Target, a DUF3055 family protein from Gracilibacillus: MEHNKPEYLLDNNEESSTRFISFKGDTERFDLAIISSKSLKNDFLVMDLNSNKYSKVNAATIDKANYLEHAFQYNEMEAEDFRFYVRPLLNEN

Starting binder, a 125-residue nanobody (VHH): QVQLVESGGGSVQAGGSLRLSCVASGDILSIYTLGWFRQAPGKEREGVAALRVSTGTTYYADSVKGRFTVSLDNAKNTVYLQMNSLKPEDTALYYCAAKAYLYDSSGRLYAKKYWGQGTQVTVSA

Folding the sequences together gives this model.
């Protein structure tokens, strides 16, 4: 017997909201896409549009040591810029 | 409003040290970070070092790591930049900066930056 089609462990389709922001950080410009949806719950999927790096971010992980630096390949100054501008958006309705 | 006043700039030979000071006043409870920027002639202003007020965590540009140290005296609301092993490339106008979180009339949180007047640092070969 031959399997012609993949089986999915999950196949879900849902609406999401994407916020695009740009800001000038201390050393470079940031262009981000911030995605929220029901499946993400309290997480935001954040993509750096200049580097194509992305990660889930929430109020706890935004301050977790080395989390942003590893996920986005940011240096310390870039990570703090991200925190300064993104944190207010994580707490909005 | 936040007011920032820098001091401690000057001239020094390469390999020398300087310590900059910045006194913050006004709405200091709104301040998220205190830090230092610099601007050399013909270049854009760039971040050098900063400190998160609530935790004391420090952050540095790659070009100054291991040579510069930022610190805060909470009792005096004064942020310092200790600059060691100075190079001619460090010659610039150094600005103190505060990043603050504020609320608008609708109660929405927003970010704002405040700047000092700058203090000149000149490093001769």

The site comprised a helical stretch of the target, where Met77, Phe84, Tyr85 and Pro88 lay among the charged Glu76, Glu80, Asp81, Arg83 and Arg87, together with strand residue Lys24 and loop residue Asp26. The starting binder's CDR3 covered Phe84, Tyr85 and Pro88, its CDR1 and CDR2 converged on Glu80, and its framework reached Lys24, Asp26 and Glu76. Residues are numbered sequentially along each chain, not by an antibody scheme. All structures and binding outcomes were computational estimates, and none was measured.

## Variant 1

Tyr101→Trp/Ala111→Leu greatly diminished predicted affinity versus the starting design, which served as the first template (the best design so far). In CDR3, Tyr101 had hydrogen-bonded to the backbone of target Arg83 and Phe84 and rested on Phe84 and Pro88, while Ala111 lay against target Phe84 and Tyr85. The variant could not be placed reliably on the target. Both side chains grew, but this pair alone could not show which mattered.

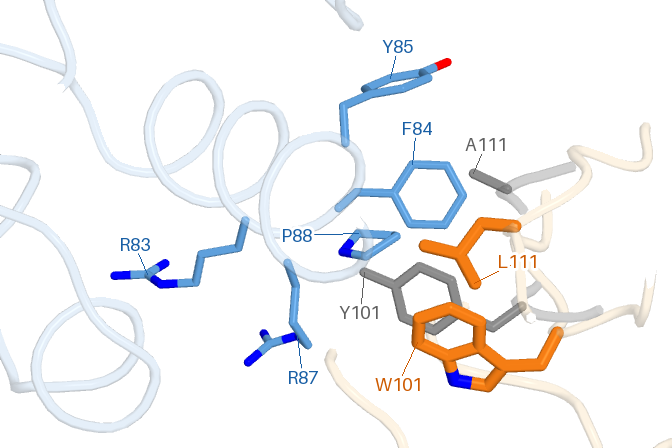
Tyr101→Trp/Ala111→Leu overlaid on the template pose, with old side chains gray, new ones orange, and target Arg83, Phe84, Tyr85, Arg87 and Pro88 blue. Only one of the repeated predictions is pictured each time, with dashes for its possible hydrogen bonds; only those that persist from model to model count as bonds in the text.

## Variant 2

Taken as a pair, Arg108→His/Ala111→Asp appeared to strongly disfavor predicted binding. CDR3 Arg108 had formed a salt bridge with target Glu92, though it also sat near the like-charged target Arg19. No dependable binding mode emerged. Weakening that bridge and bringing a carboxylate against target Phe84 and Tyr85 were both plausible costs.

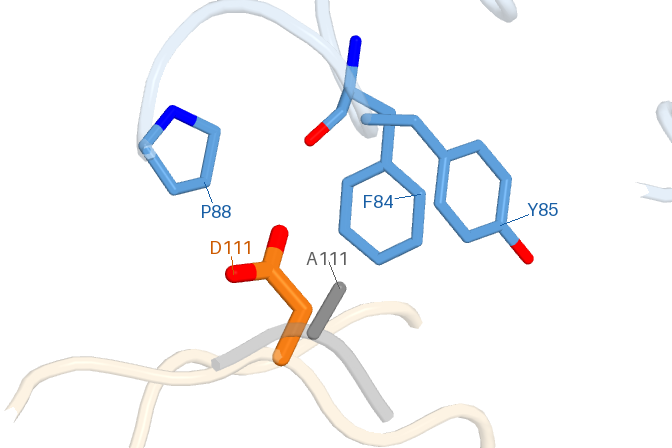
Ala111→Asp overlaid on the template pose beside target Phe84, Tyr85 and Pro88.

## Variant 3

Tyr32→Leu/Lys99→Gln was predicted to be a major setback. CDR1 Tyr32 had hydrogen-bonded to target Glu80 and Arg87, CDR3 Lys99 had formed salt bridges with target Asp26 and Asp81, and both touched target Phe84. The variant's placement was uncertain. Leucine lacks the hydroxyl and glutamine the charge, so either loss could have contributed.

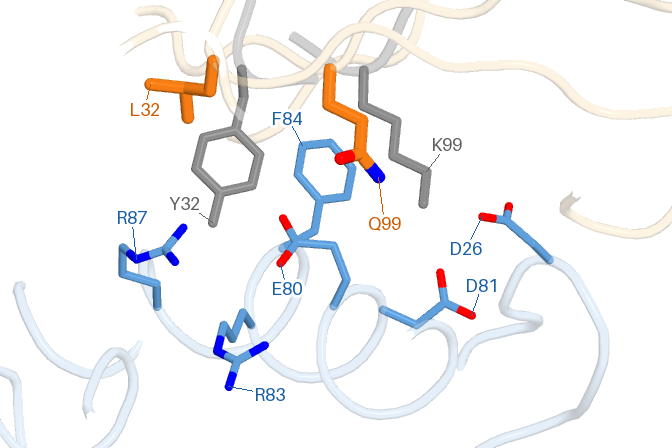
Tyr32→Leu/Lys99→Gln with target Asp26, Glu80, Asp81, Phe84 and Arg87.

## Variant 4

With Thr33→Arg/Tyr59→Ser, computed affinity fell below the template's. CDR1 Thr33 had only grazed target Glu80, whereas CDR2 Tyr59 lay across target Glu76 and Glu80 and hydrogen-bonded to the latter. Serine was probably too short to do the same, but no trustworthy complex was obtained, and the arginine's effect could not be separated.

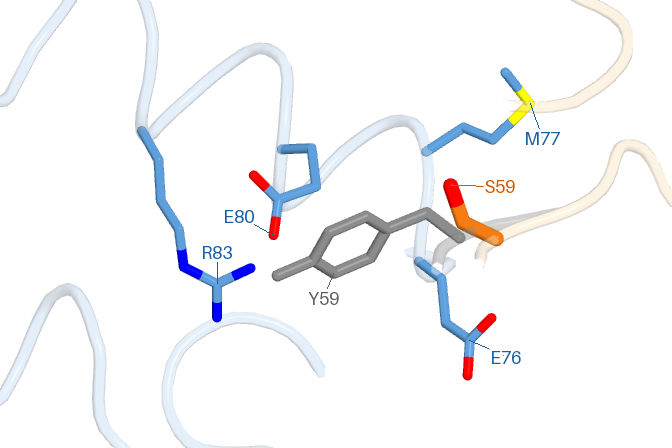
Tyr59→Ser with target Glu76, Met77, Glu80 and Arg83.

## Variant 5

Taken on its own, Tyr101→Trp appeared to strongly disfavor binding in the model, and no convincing pose remained. This substitution was therefore enough to produce a loss like that of variant 1. The larger indole perhaps could not reproduce tyrosine's fit against target Arg83, Phe84 and Pro88 within this particular CDR3 sequence.

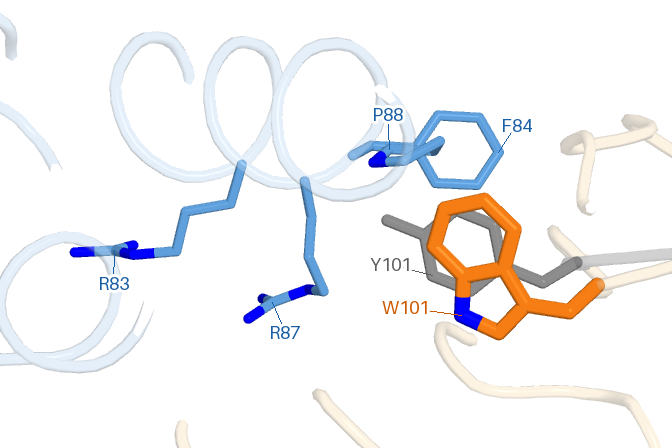
Tyr101→Trp overlaid on the template pose near target Arg83, Phe84, Arg87 and Pro88.

## Variant 6

Tyr32→Trp/Leu109→Tyr was likely a large setback for predicted binding. Binder Tyr32 had nestled among target Glu80, Phe84 and Arg87, and CDR3 Leu109 had rested on target Pro88. Bulkier side chains may have crowded either spot, although the variant's geometry was too uncertain to tell.

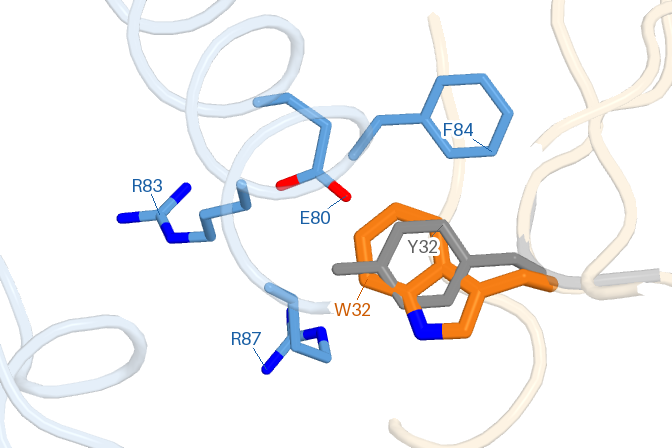
Tyr32→Trp overlaid on the template pose near target Glu80, Arg83, Phe84 and Arg87.

## Variant 7

Ala111→Pro improved predicted affinity over the template and was carried forward. Proline lay against target Phe84 and Tyr85, just as alanine had, so the gain involved no new partner. Its compact nonpolar ring suits aromatic surfaces, and its restricted backbone may also have steadied CDR3.

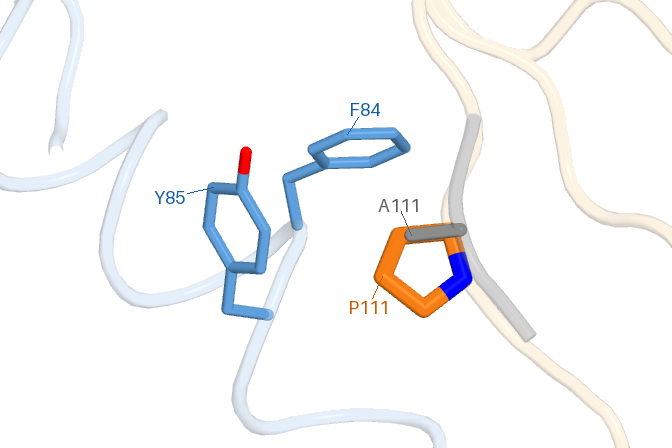
Ala111→Pro with target Phe84 and Tyr85.

## Variant 8

Added alone to the Pro111 template, Tyr101→Trp again appeared to strongly disfavor predicted binding. Here binder Tyr101 had hydrogen-bonded to target Arg87 in addition to making its earlier contacts. The variant had no well-defined pose, indicating that Pro111 was not sufficient to accommodate tryptophan.

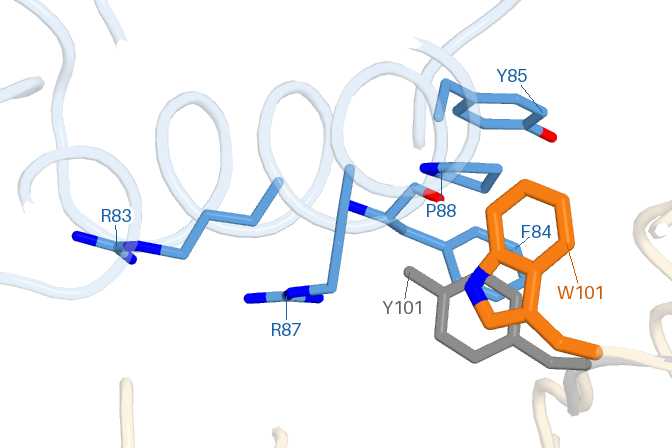
Tyr101→Trp overlaid on the template pose near target Arg83, Phe84, Tyr85, Arg87 and Pro88.

## Variant 9

Lys99→Tyr was computed to be a setback. Tyrosine kept contact with target Phe84 but replaced the salt bridges to target Asp26 and Asp81 with a hydrogen bond to Asp26. Binder Lys113 took over the pairing with Asp81. Meanwhile, binder Tyr32 lost its hydrogen bond to target Glu80 and its contact with Phe84, and binder Leu109 left target Pro88. A cation at position 99 seemed the better match for the neighboring acids.

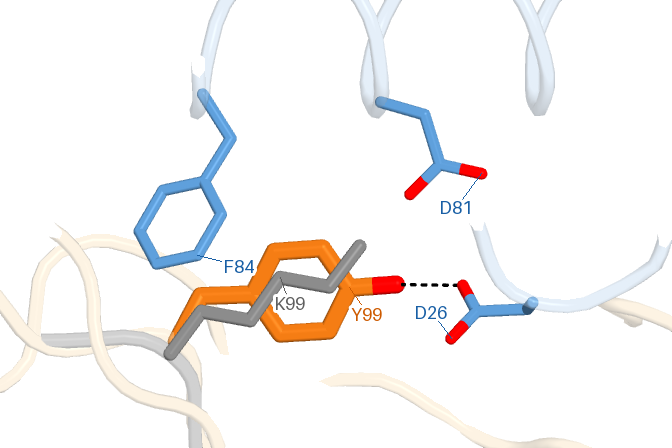
Lys99→Tyr with target Asp26, Asp81 and Phe84.

## Variant 10

Ala100→Leu roughly retained the template's predicted affinity and was not adopted. Either residue at this CDR3 position merely brushed target Phe84, so the extra nonpolar bulk apparently found little to cover. Binder Tyr101 lost its hydrogen bond to the target Arg83 backbone, and binder Lys113 its contact with target Tyr85, at no evident net cost.

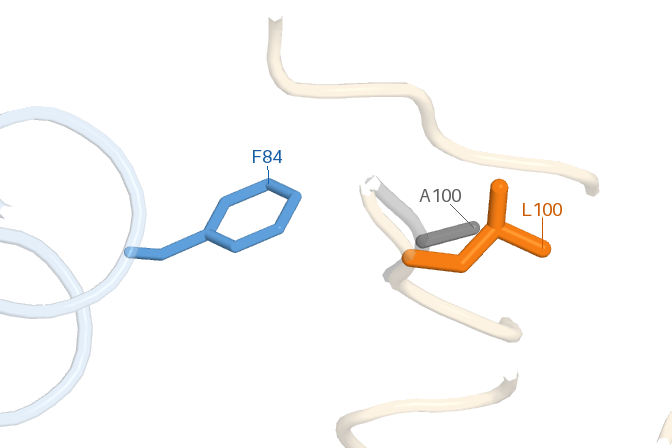
Ala100→Leu with target Phe84.

## Variant 11

Taken together, Tyr59→Trp/Pro111→Gly appeared to sharply weaken modelled binding. Trp59 spread over target Glu76, Met77 and Glu80 but lacked the hydrogen bond to Glu80, while Gly111 gave up the packing against target Phe84 and Tyr85 and only skimmed Phe84 and Pro88. Binder Leu109 gained contact with target Arg87, but framework Tyr60 and Lys65 lost their polar links to target Glu76, and binder Tyr32 left Phe84. A looser CDR3 or a disturbed framework edge could each have been responsible.

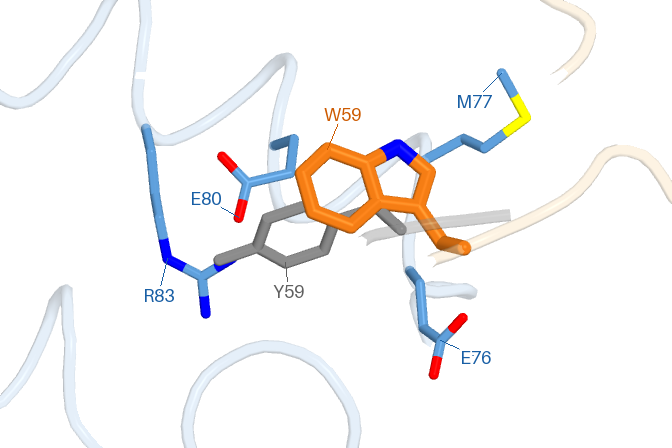
Tyr59→Trp with target Glu76, Met77, Glu80 and Arg83.

## Variant 12

Lys99→Val/Leu109→Tyr was predicted to be a severe setback, and no reliable complex emerged. Valine cannot form lysine's salt bridges with target Asp26 and Asp81, consistent with variant 9. However, tyrosine in place of the leucine on target Pro88 had also featured in variant 6 and may have shared the blame.

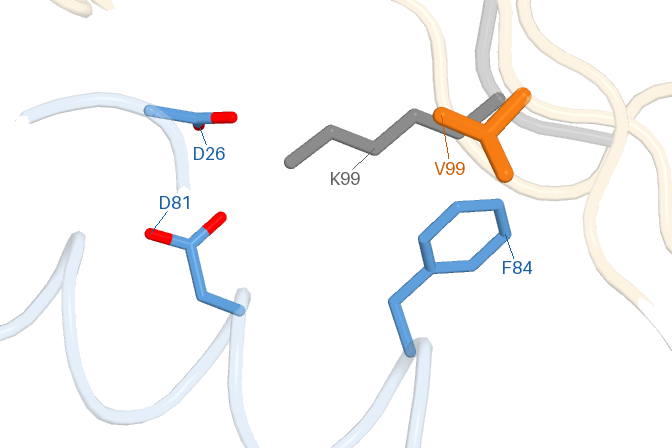
Lys99→Val overlaid on the template pose near target Asp26, Asp81 and Phe84.

## Variant 13

Tyr101→Ser greatly diminished expected affinity versus the template and left the binding mode unresolved. Serine keeps a hydroxyl but has neither tyrosine's reach nor its ring, which suggested that position 101 needed to cover target Phe84 and Pro88.

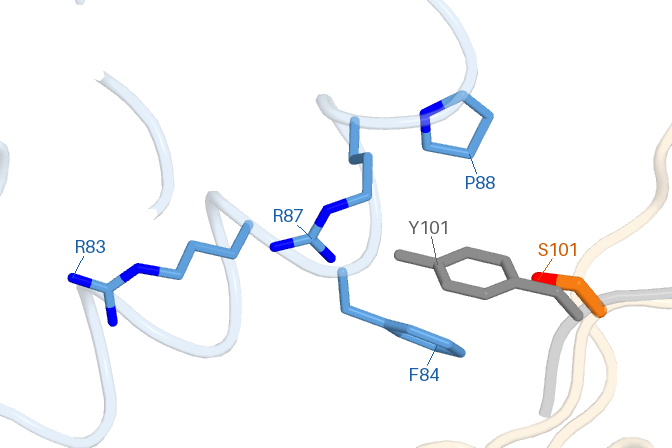
Tyr101→Ser overlaid on the template pose near target Arg83, Phe84, Arg87 and Pro88.

## Variant 14

As a pair, Tyr101→Trp/Lys113→Ile appeared to favor predicted binding, and both substitutions joined the template. Trp101 hydrogen-bonded to the backbone of target Phe84 and lay over Phe84, Arg87 and Pro88. CDR3 Ile113 kept contact with Phe84 but gave up lysine's salt bridge to target Asp26 and its contact with target Tyr85. Binder Tyr59 reached target Met77, while binder Tyr32 withdrew from Phe84 and Arg87.

Only Lys113→Ile distinguished this design from variant 8, so it made the tryptophan acceptable, perhaps by letting CDR3 settle differently around Phe84. Whether it would have helped alongside Tyr101 was not tested.

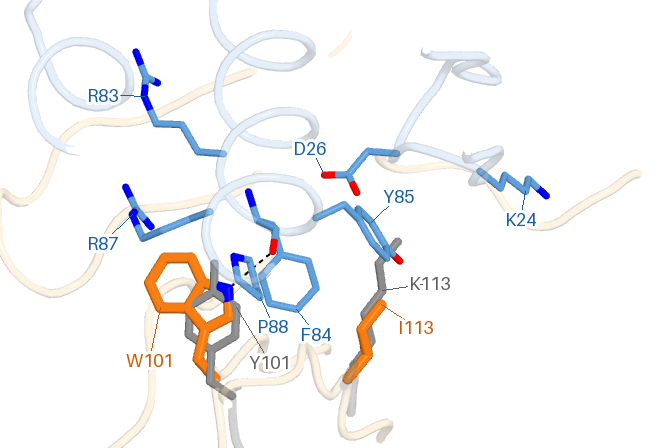
Tyr101→Trp/Lys113→Ile with target Asp26, Phe84, Tyr85, Arg87 and Pro88.

## Variant 15

Thr57→Ser was likely a major setback for computed affinity. CDR2 Thr57 had no persistent contact with the target, yet removing its methyl group left no credible pose. The contacts did not explain this result.

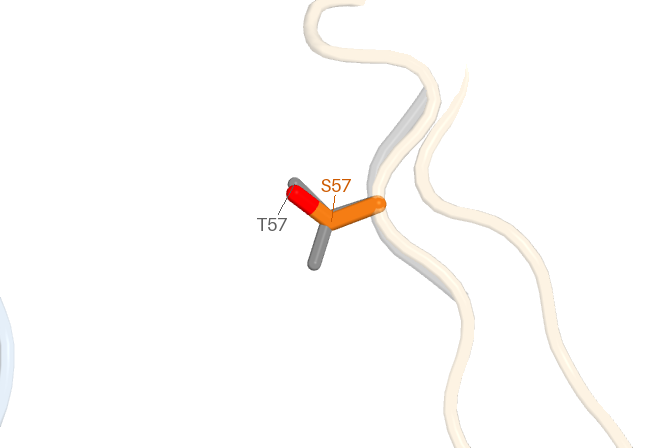
Thr57→Ser overlaid on the template pose, with no target residue near enough to be drawn.

## Variant 16

Ser54→Asp/Thr58→Ala raised predicted affinity above the template's, and both substitutions were kept. In CDR2, position 54 made no lasting target contact before or after, and position 58 stayed at the fringe of target Glu76. Nearby binder Arg52 gained packing against target Glu80, which suggested an indirect adjustment of the loop. Neither substitution could be credited separately.

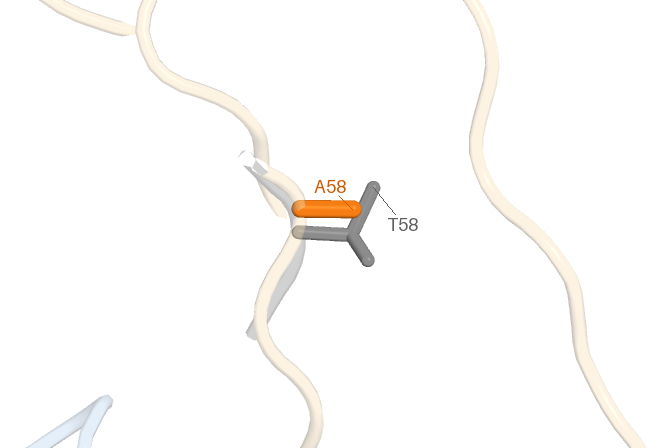
Thr58→Ala, with no target residue near enough to be drawn.

## Variant 17

In combination, Lys99→Tyr/Pro111→Ser appeared to strongly disfavor modelled binding, and the binder could not be positioned with confidence. The pair removed the cation bridging target Asp26 and Asp81 and put a small polar residue where proline had met target Phe84 and Tyr85. Lys99→Tyr had been unfavorable in an earlier template, and serine may have compounded the loss.

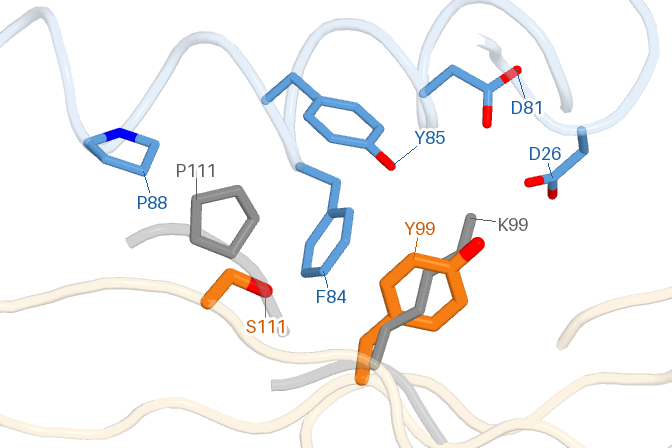
Lys99→Tyr/Pro111→Ser overlaid on the template pose near target Asp26, Asp81, Phe84, Tyr85 and Pro88.

## Variant 18

Tyr59→Arg/Leu109→Gly was expected to be a setback. Arg59 still lay along target Glu76, Met77 and Glu80 but formed no salt bridge, and Gly109 scarcely reached target Pro88. Binder Tyr32 regained packing against Glu80 and its contacts with target Arg87, without offsetting the loss. Uncovering Pro88 was a plausible cause, though it was not isolated.

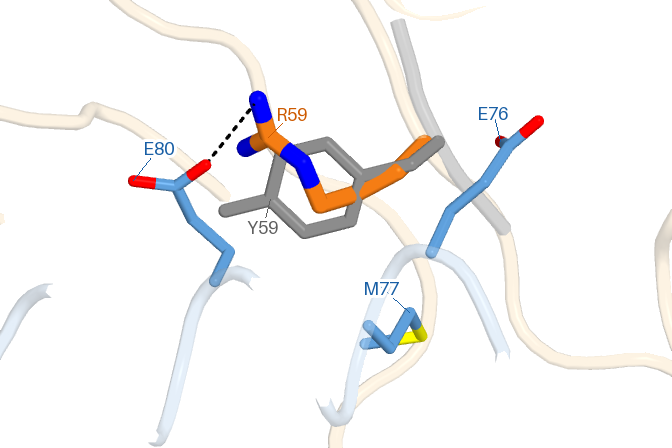
Tyr59→Arg with target Glu76, Met77 and Glu80.

## Variant 19

Leu109→Arg sharply lowered predicted affinity relative to the template. The arginine left target Pro88 for salt bridges with target Asp63 and Glu80. It also packed against target Arg87 and made a backbone hydrogen bond with it, but brought its charge close to both that residue and target Arg83.

The pose shifted. Binder Tyr32, Thr33 and Phe37 gained packing against target Glu80, Met77 and Gly25, respectively, while Tyr32 lost its hydrogen bond to Glu80 and framework Phe37 and Gly47 released target Asp26. The new ion pairs apparently did not repay this disruption.

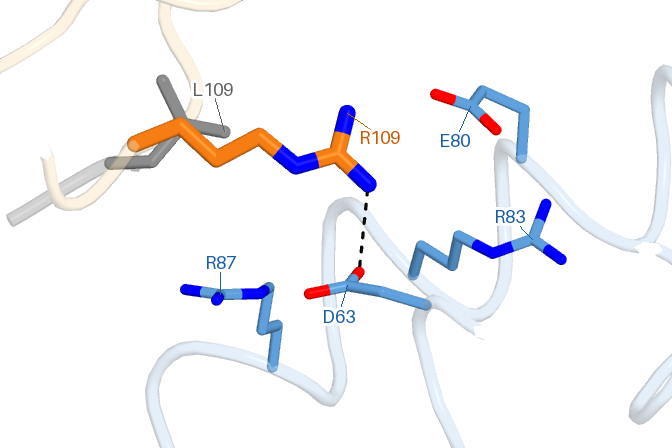
Leu109→Arg with the previous binder overlaid on the new pose, near target Asp63, Glu80, Arg83 and Arg87.

## Final design and target preferences

Variant 16 was the best design overall, carrying Ser54→Asp/Thr58→Ala/Tyr101→Trp/Ala111→Pro/Lys113→Ile. It was predicted to bind far better than the starting nanobody, and its interface was modelled with confidence.

Final sequence: QVQLVESGGGSVQAGGSLRLSCVASGDILSIYTLGWFRQAPGKEREGVAALRVDTGTAYYADSVKGRFTVSLDNAKNTVYLQMNSLKPEDTALYYCAAKAWLYDSSGRLYPKIYWGQGTQVTVSA

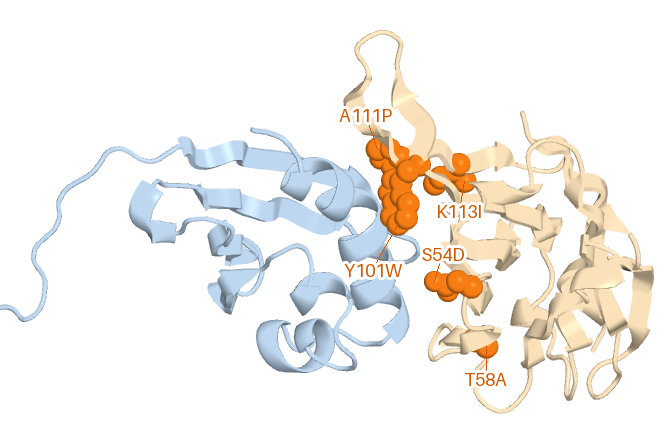
The final complex, with the target pale blue, the binder pale orange and side chains that differ from the start as orange spheres.

The predictions favored a nonpolar CDR3 surface over target Phe84, Tyr85 and Pro88. This meant a compact proline at binder position 111, leucine at 109 and an aromatic ring at 101, where tryptophan succeeded only alongside Ile113. They also favored a cation at position 99, where lysine paired with target Asp26 and Asp81.

Around this core, binder Tyr32 and Arg52 offered target Glu80 a hydrogen bond and a salt bridge, and binder Tyr59 covered target Glu76, Met77 and Glu80. Framework Phe37 and Gly47 held target Asp26, framework Glu44 paired with target Lys24, and framework Ala61 met target Met77. None of these surrounding positions was varied alone, so their individual worth remained uncertain.

The predictions argued against removing the charge at binder position 99, shrinking 101, placing arginine at 109, or treating a noncontacting residue such as Thr57 as freely replaceable. Leucine, aspartate, glycine and serine at 111 also fared poorly, although each was tried only with a second substitution.